# Side-chain substitutions in a minibinder against a Bro-N domain protein

The target was a Bro-N domain-containing protein from candidate-phyla bacteria, possibly one domain of a longer chain. Its binding site was largely helical, with strands and loops along one side.

Target sequence: MSDELAKIAIFQQKEIRKQLYGGEWWFVINDVVAALTDSNDPAQYLKRLRSRDDELADLFDKPVEKGAVQIVPPLALSFDTPGGKQKLLSWNTEGIFRLIQSIPSKKAEPFKRWLAKVGYKRKMEEIA

Starting minibinder, 84 residues: SLEELMEELEDYLLEKLDRVAAKFDSEEGKEAMKEVREQIKAFFKVMGIIFSQMTEEEYEGVLEKFINYVEREIEKFDALAEAQ

Computation, rather than experiment, supplied every structure and binding outcome here. Each mutant was compared with its parent, the best design at that point. Residues belong to the binder unless labelled as the target's.

## 1. Y69E

The Y69E form was predicted to grip the target far less tightly. In the parent, Y69 on helix 3 lay against target F97 and Q101 and hydrogen-bonded to the latter. The mutant could not be placed reliably, but swapping an aromatic ring for a charge beside a phenylalanine was plausibly costly.

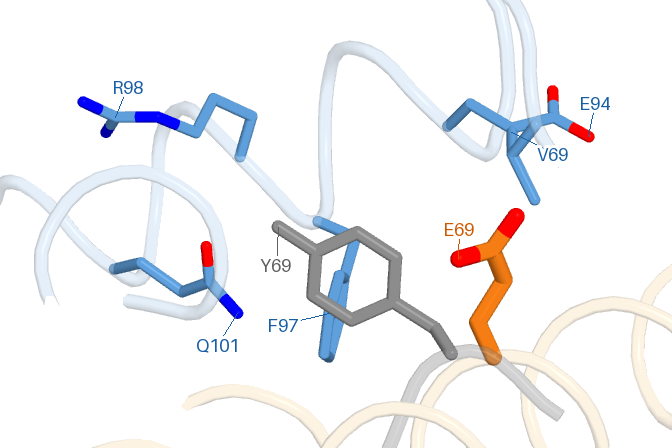
Y69E near target F97 and Q101, with the old side chain gray, the new one orange and target residues blue. In every panel, a dashed line is a polar contact in that particular model; the text counts only contacts that most of the models share.

## 2. K65N

Variant K65N behaved in the model much like the parent, which was kept. K65 on helix 3 had formed a salt bridge with target E24 and touched target T93 and F97. Asparagine lost the bridge but stayed against target F97 and hydrogen-bonded to target T93, which may have compensated.

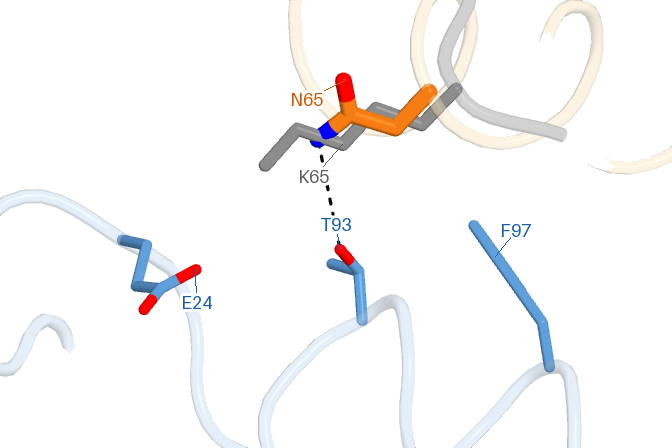
K65N beside target E24, T93 and F97.

## 3. M54Y

According to the prediction, M54Y bound far worse than the parent. M54, in the loop between helices 2 and 3, had nestled among target K18, W25 and F27. No dependable pose emerged for tyrosine, whose rigid ring may not fit where flexible methionine did.

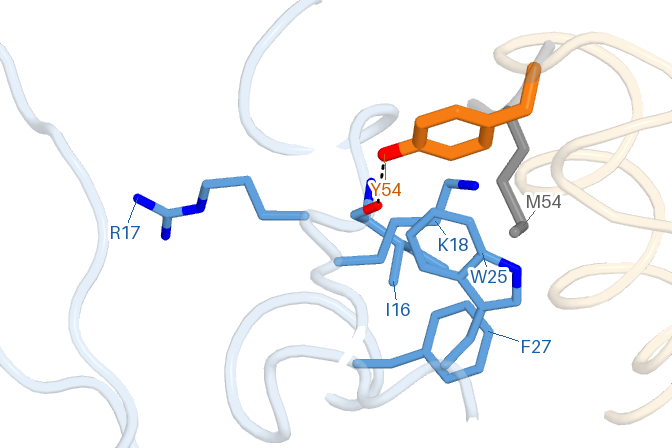
M54Y near target K18, W25 and F27.

## 4. E35R/F66N

With E35R/F66N, the modelled binder underperformed the parent by a wide margin. E35 on helix 2 had only grazed target P110, while F66 on helix 3 had rested on target F97. Losing that aromatic contact was a plausible cause, but the mutant's placement was uncertain and neither substitution was tested alone.

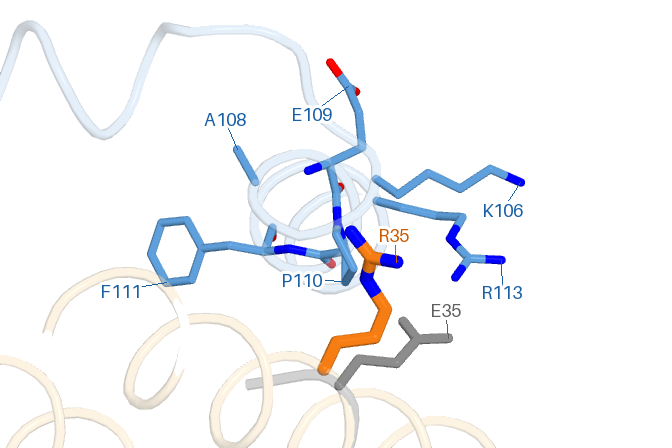
E35R overlaid on the parent's pose, near target P110, F111 and R113.

## 5. I49M

In the I49M variant, predicted binding was about as strong as in the parent, which stayed in place. Both side chains reached target F11 from helix 2, suggesting that either hydrophobic shape could serve.

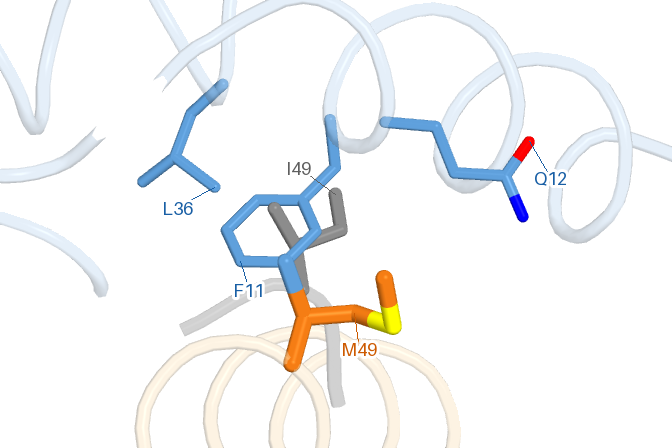
I49M beside target F11, Q12 and L36.

## 6. M54N/E58S

Owing to M54N/E58S, the computed complex weakened sharply. M54 had contacted target K18, W25 and F27. E58 on helix 3 had formed a salt bridge with target K18 and met target W25 through packing and a backbone hydrogen bond. Shorter polar residues probably covered this patch poorly, although no trustworthy pose was available and their effects could not be separated.

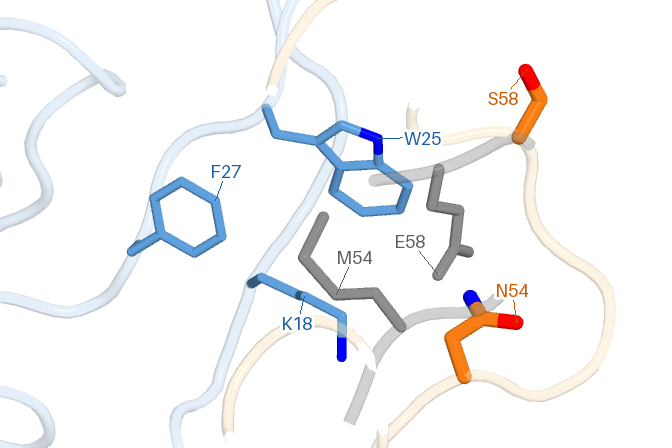
M54N/E58S near target K18, W25 and F27.

## 7. E73Q

The E73Q form was expected to grip about as tightly as the parent and was not retained. Either residue on helix 3 only brushed target Q101. Elsewhere, F43 replaced Y69 in packing against target Q101, and R72 lost its salt bridge to target E94, with little apparent net effect.

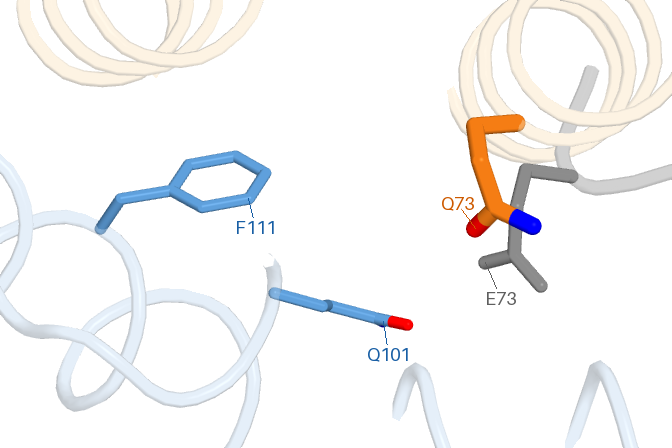
E73Q near target Q101 and F111.

## 8. Q39W

Variant Q39W behaved as an improved binder in the prediction and became the parent. Q39 on helix 2 had scarcely reached target A108, whereas tryptophan lay against target Q101 and P104. The larger side chain probably helped by covering more surface. Target E94 also switched its salt bridge from binder R72 to binder K65.

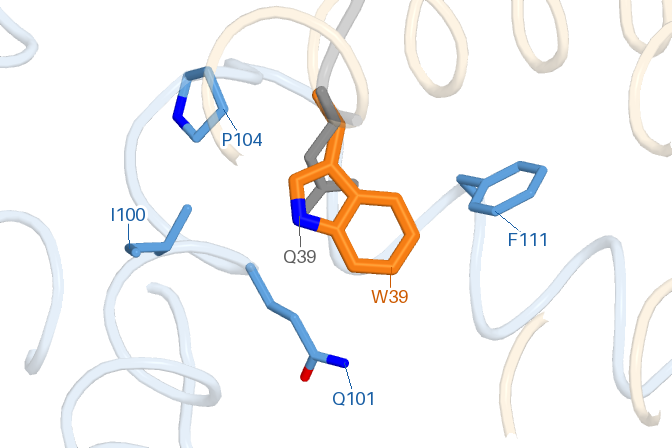
Q39W near target Q101 and P104, with the old binder overlaid on the new pose.

## 9. K65I

The prediction had K65I binding far worse than the parent. Isoleucine still touched target T93, E94 and F97, but lysine's salt bridges to target E24 and E94 disappeared, as did the contact between W39 and target P104. Since uncharged asparagine had been tolerated in the earlier parent, this acidic neighbourhood may need a polar partner more than a positive charge as such.

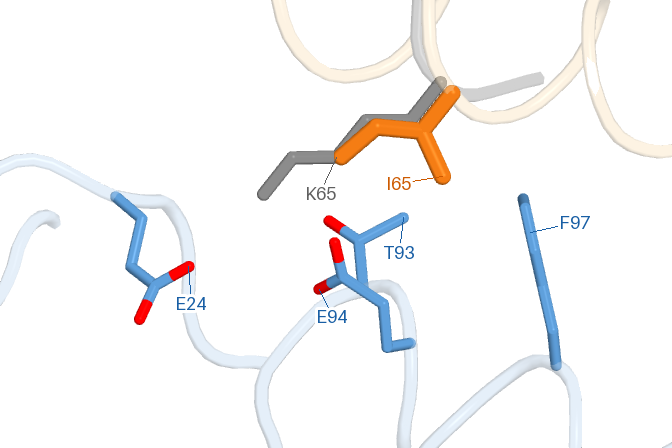
K65I beside target E24, T93, E94 and F97.

## 10. M54F/L80I

When modelled, M54F/L80I greatly underperformed the parent. Position 54 kept target K18 but traded target W25 for F27, while position 80 on helix 3 moved from target L115 to Y120. A poor fit for rings at 54 would agree with M54Y, though L80I could also have been responsible.

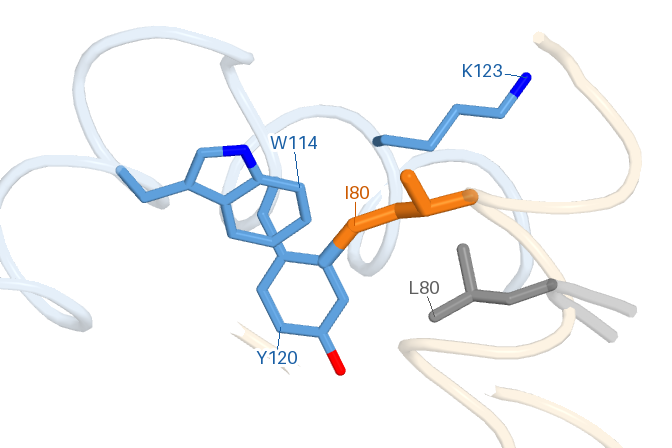
L80I near target W114, Y120 and K123, with the old binder overlaid on the new pose.

## 11. I50Y/S52N

In the I50Y/S52N variant, computed binding was much weaker than in the parent. On helix 2, I50 had sat against target I16 and F27, while S52 had no consistent partner. Crowding by tyrosine was one possibility, but the pair was not separated and gave no reliable pose.

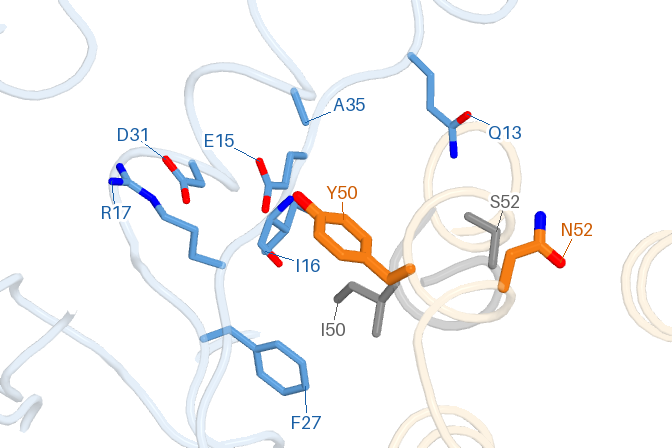
I50Y/S52N overlaid on the parent's pose, near target E15, I16 and F27.

## 12. E35V

Owing to E35V, the predicted complex strengthened, making E35V/Q39W the parent. Glutamate's hydrogen bond to target S105 gave way to valine contacts with target K107 and F111, so a small nonpolar group seemed to suit the lysine's hydrocarbon stem and the aromatic ring. W39 also gained contact with target F111 and a hydrogen bond to the backbone of target Q101, and L80 reached target V118.

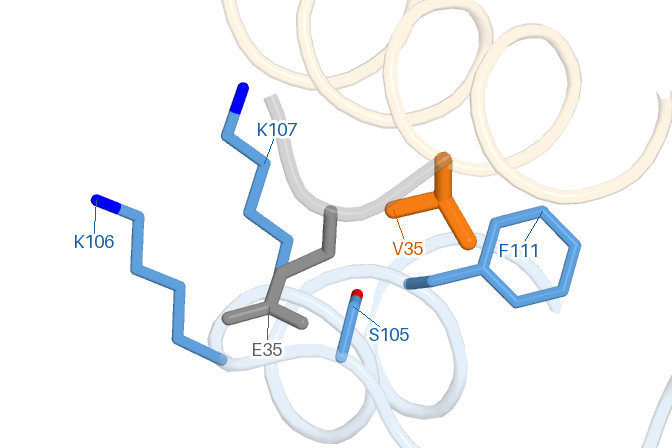
E35V beside target S105, K107 and F111.

## 13. W39Q

The W39Q form was predicted to hold the target less tightly, so tryptophan stayed. Glutamine preserved the hydrogen bond to the backbone of target Q101 but lost the packing against target Q101 and F111. That again suggested a benefit from the ring's broad surface.

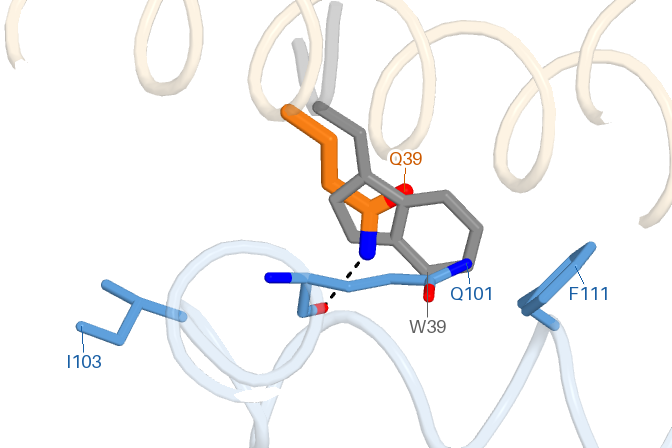
W39Q near target Q101, I103 and F111.

## 14. Y69D

Variant Y69D behaved as a compromised binder in the model. Aspartate still touched target F97, but lost tyrosine's interactions with target Q101 and sat close to target E94. W39, F43 and M47 also lost contacts, although V36 and E73 gained some. Repulsion from the target's glutamate would fit both this result and Y69E.

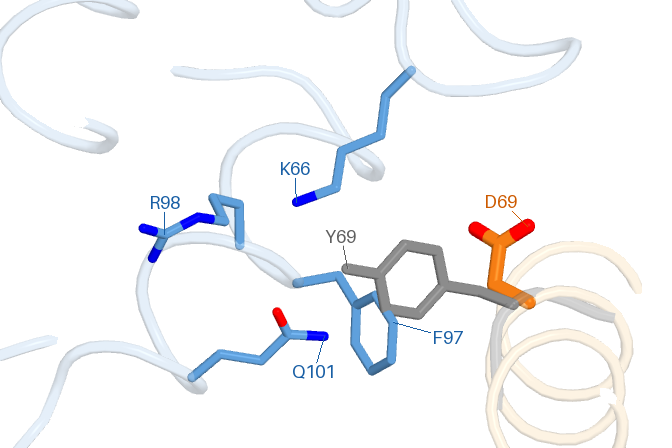
Y69D near target F97, R98 and Q101.

## 15. A42I/A83V

According to the prediction, A42I/A83V bound much worse than the parent. Position 42 on helix 2 and position 83 on helix 3 only skimmed the target before and after, so their own contacts did not explain the drop. W39 lost its hold on target Q101, and V46 on target V32, perhaps because added bulk shifted the helices.

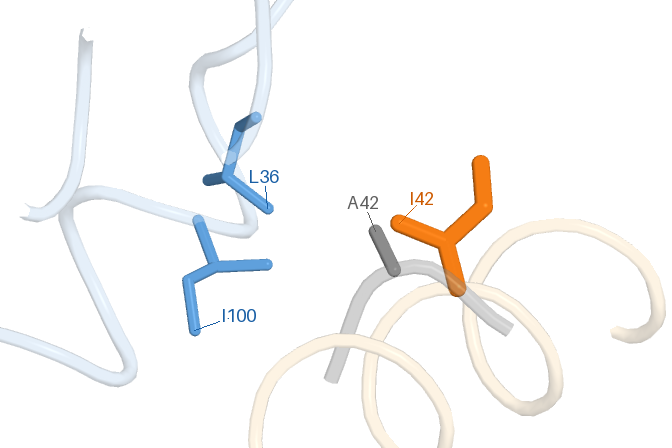
A42I beside target L36 and I100.

## 16. W39Q/Y69I

With W39Q/Y69I, the modelled binder outperformed the parent, and both substitutions were kept. Q39 touched target Q101, without tryptophan's hydrogen bond or its contact with target F111. I69 left target Q101 and settled against target T93, E94 and F97, while F43 and M47 also reached target T93.

Because W39Q alone had hurt this same parent, the gain pointed to Y69I, whose compact side chain may have let the helices seat differently. Y69I was never tested alongside W39.

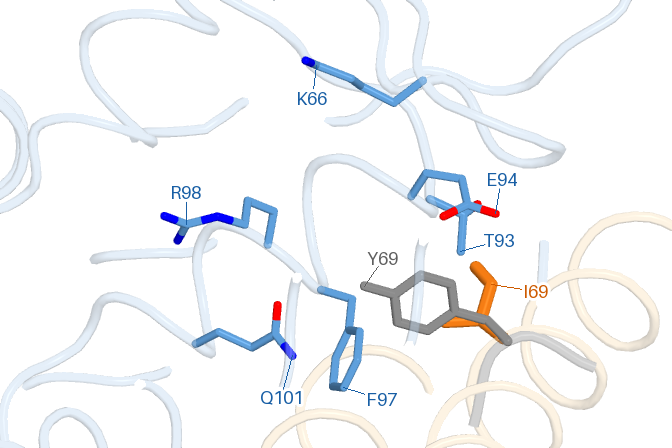
Y69I near target T93, E94, F97 and Q101.

## The best design and what the target wants

The last mutant was the best overall, with far better predicted binding than the start and a confidently modelled interface. Position 39 had returned to glutamine, leaving E35V/Y69I as the net change.

Final sequence: SLEELMEELEDYLLEKLDRVAAKFDSEEGKEAMKVVREQIKAFFKVMGIIFSQMTEEEYEGVLEKFINIVEREIEKFDALAEAQ

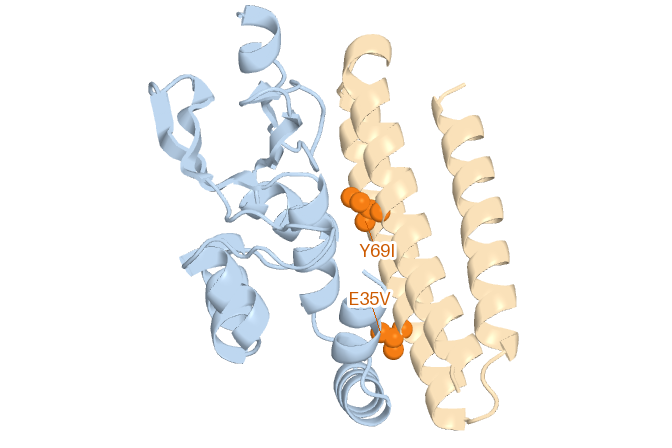
The final complex, with the target pale blue, the binder pale orange and the E35V/Y69I side chains as orange spheres.

The predictions favored hydrophobic coverage of the target's helices: valine at 35 against target K107 and F111, and isoleucine at 69 with F43 around target T93 and F97. F24, A32, F77 and L80 surrounded target W114. Tryptophan helped at 39 while tyrosine occupied 69, but the best design did without it.

On the strand side, the predictions favored keeping aliphatic I50, flexible M54 and acidic E58 over target K18, W25 and F27. Position 65 did best with a polar side chain near target E24.

They argued against acids at 69, isoleucine at 65 and tyrosine at 54. Extra bulk at 42, 50 or 83 and loss of the ring at 66 also looked risky, though that evidence came only from paired substitutions.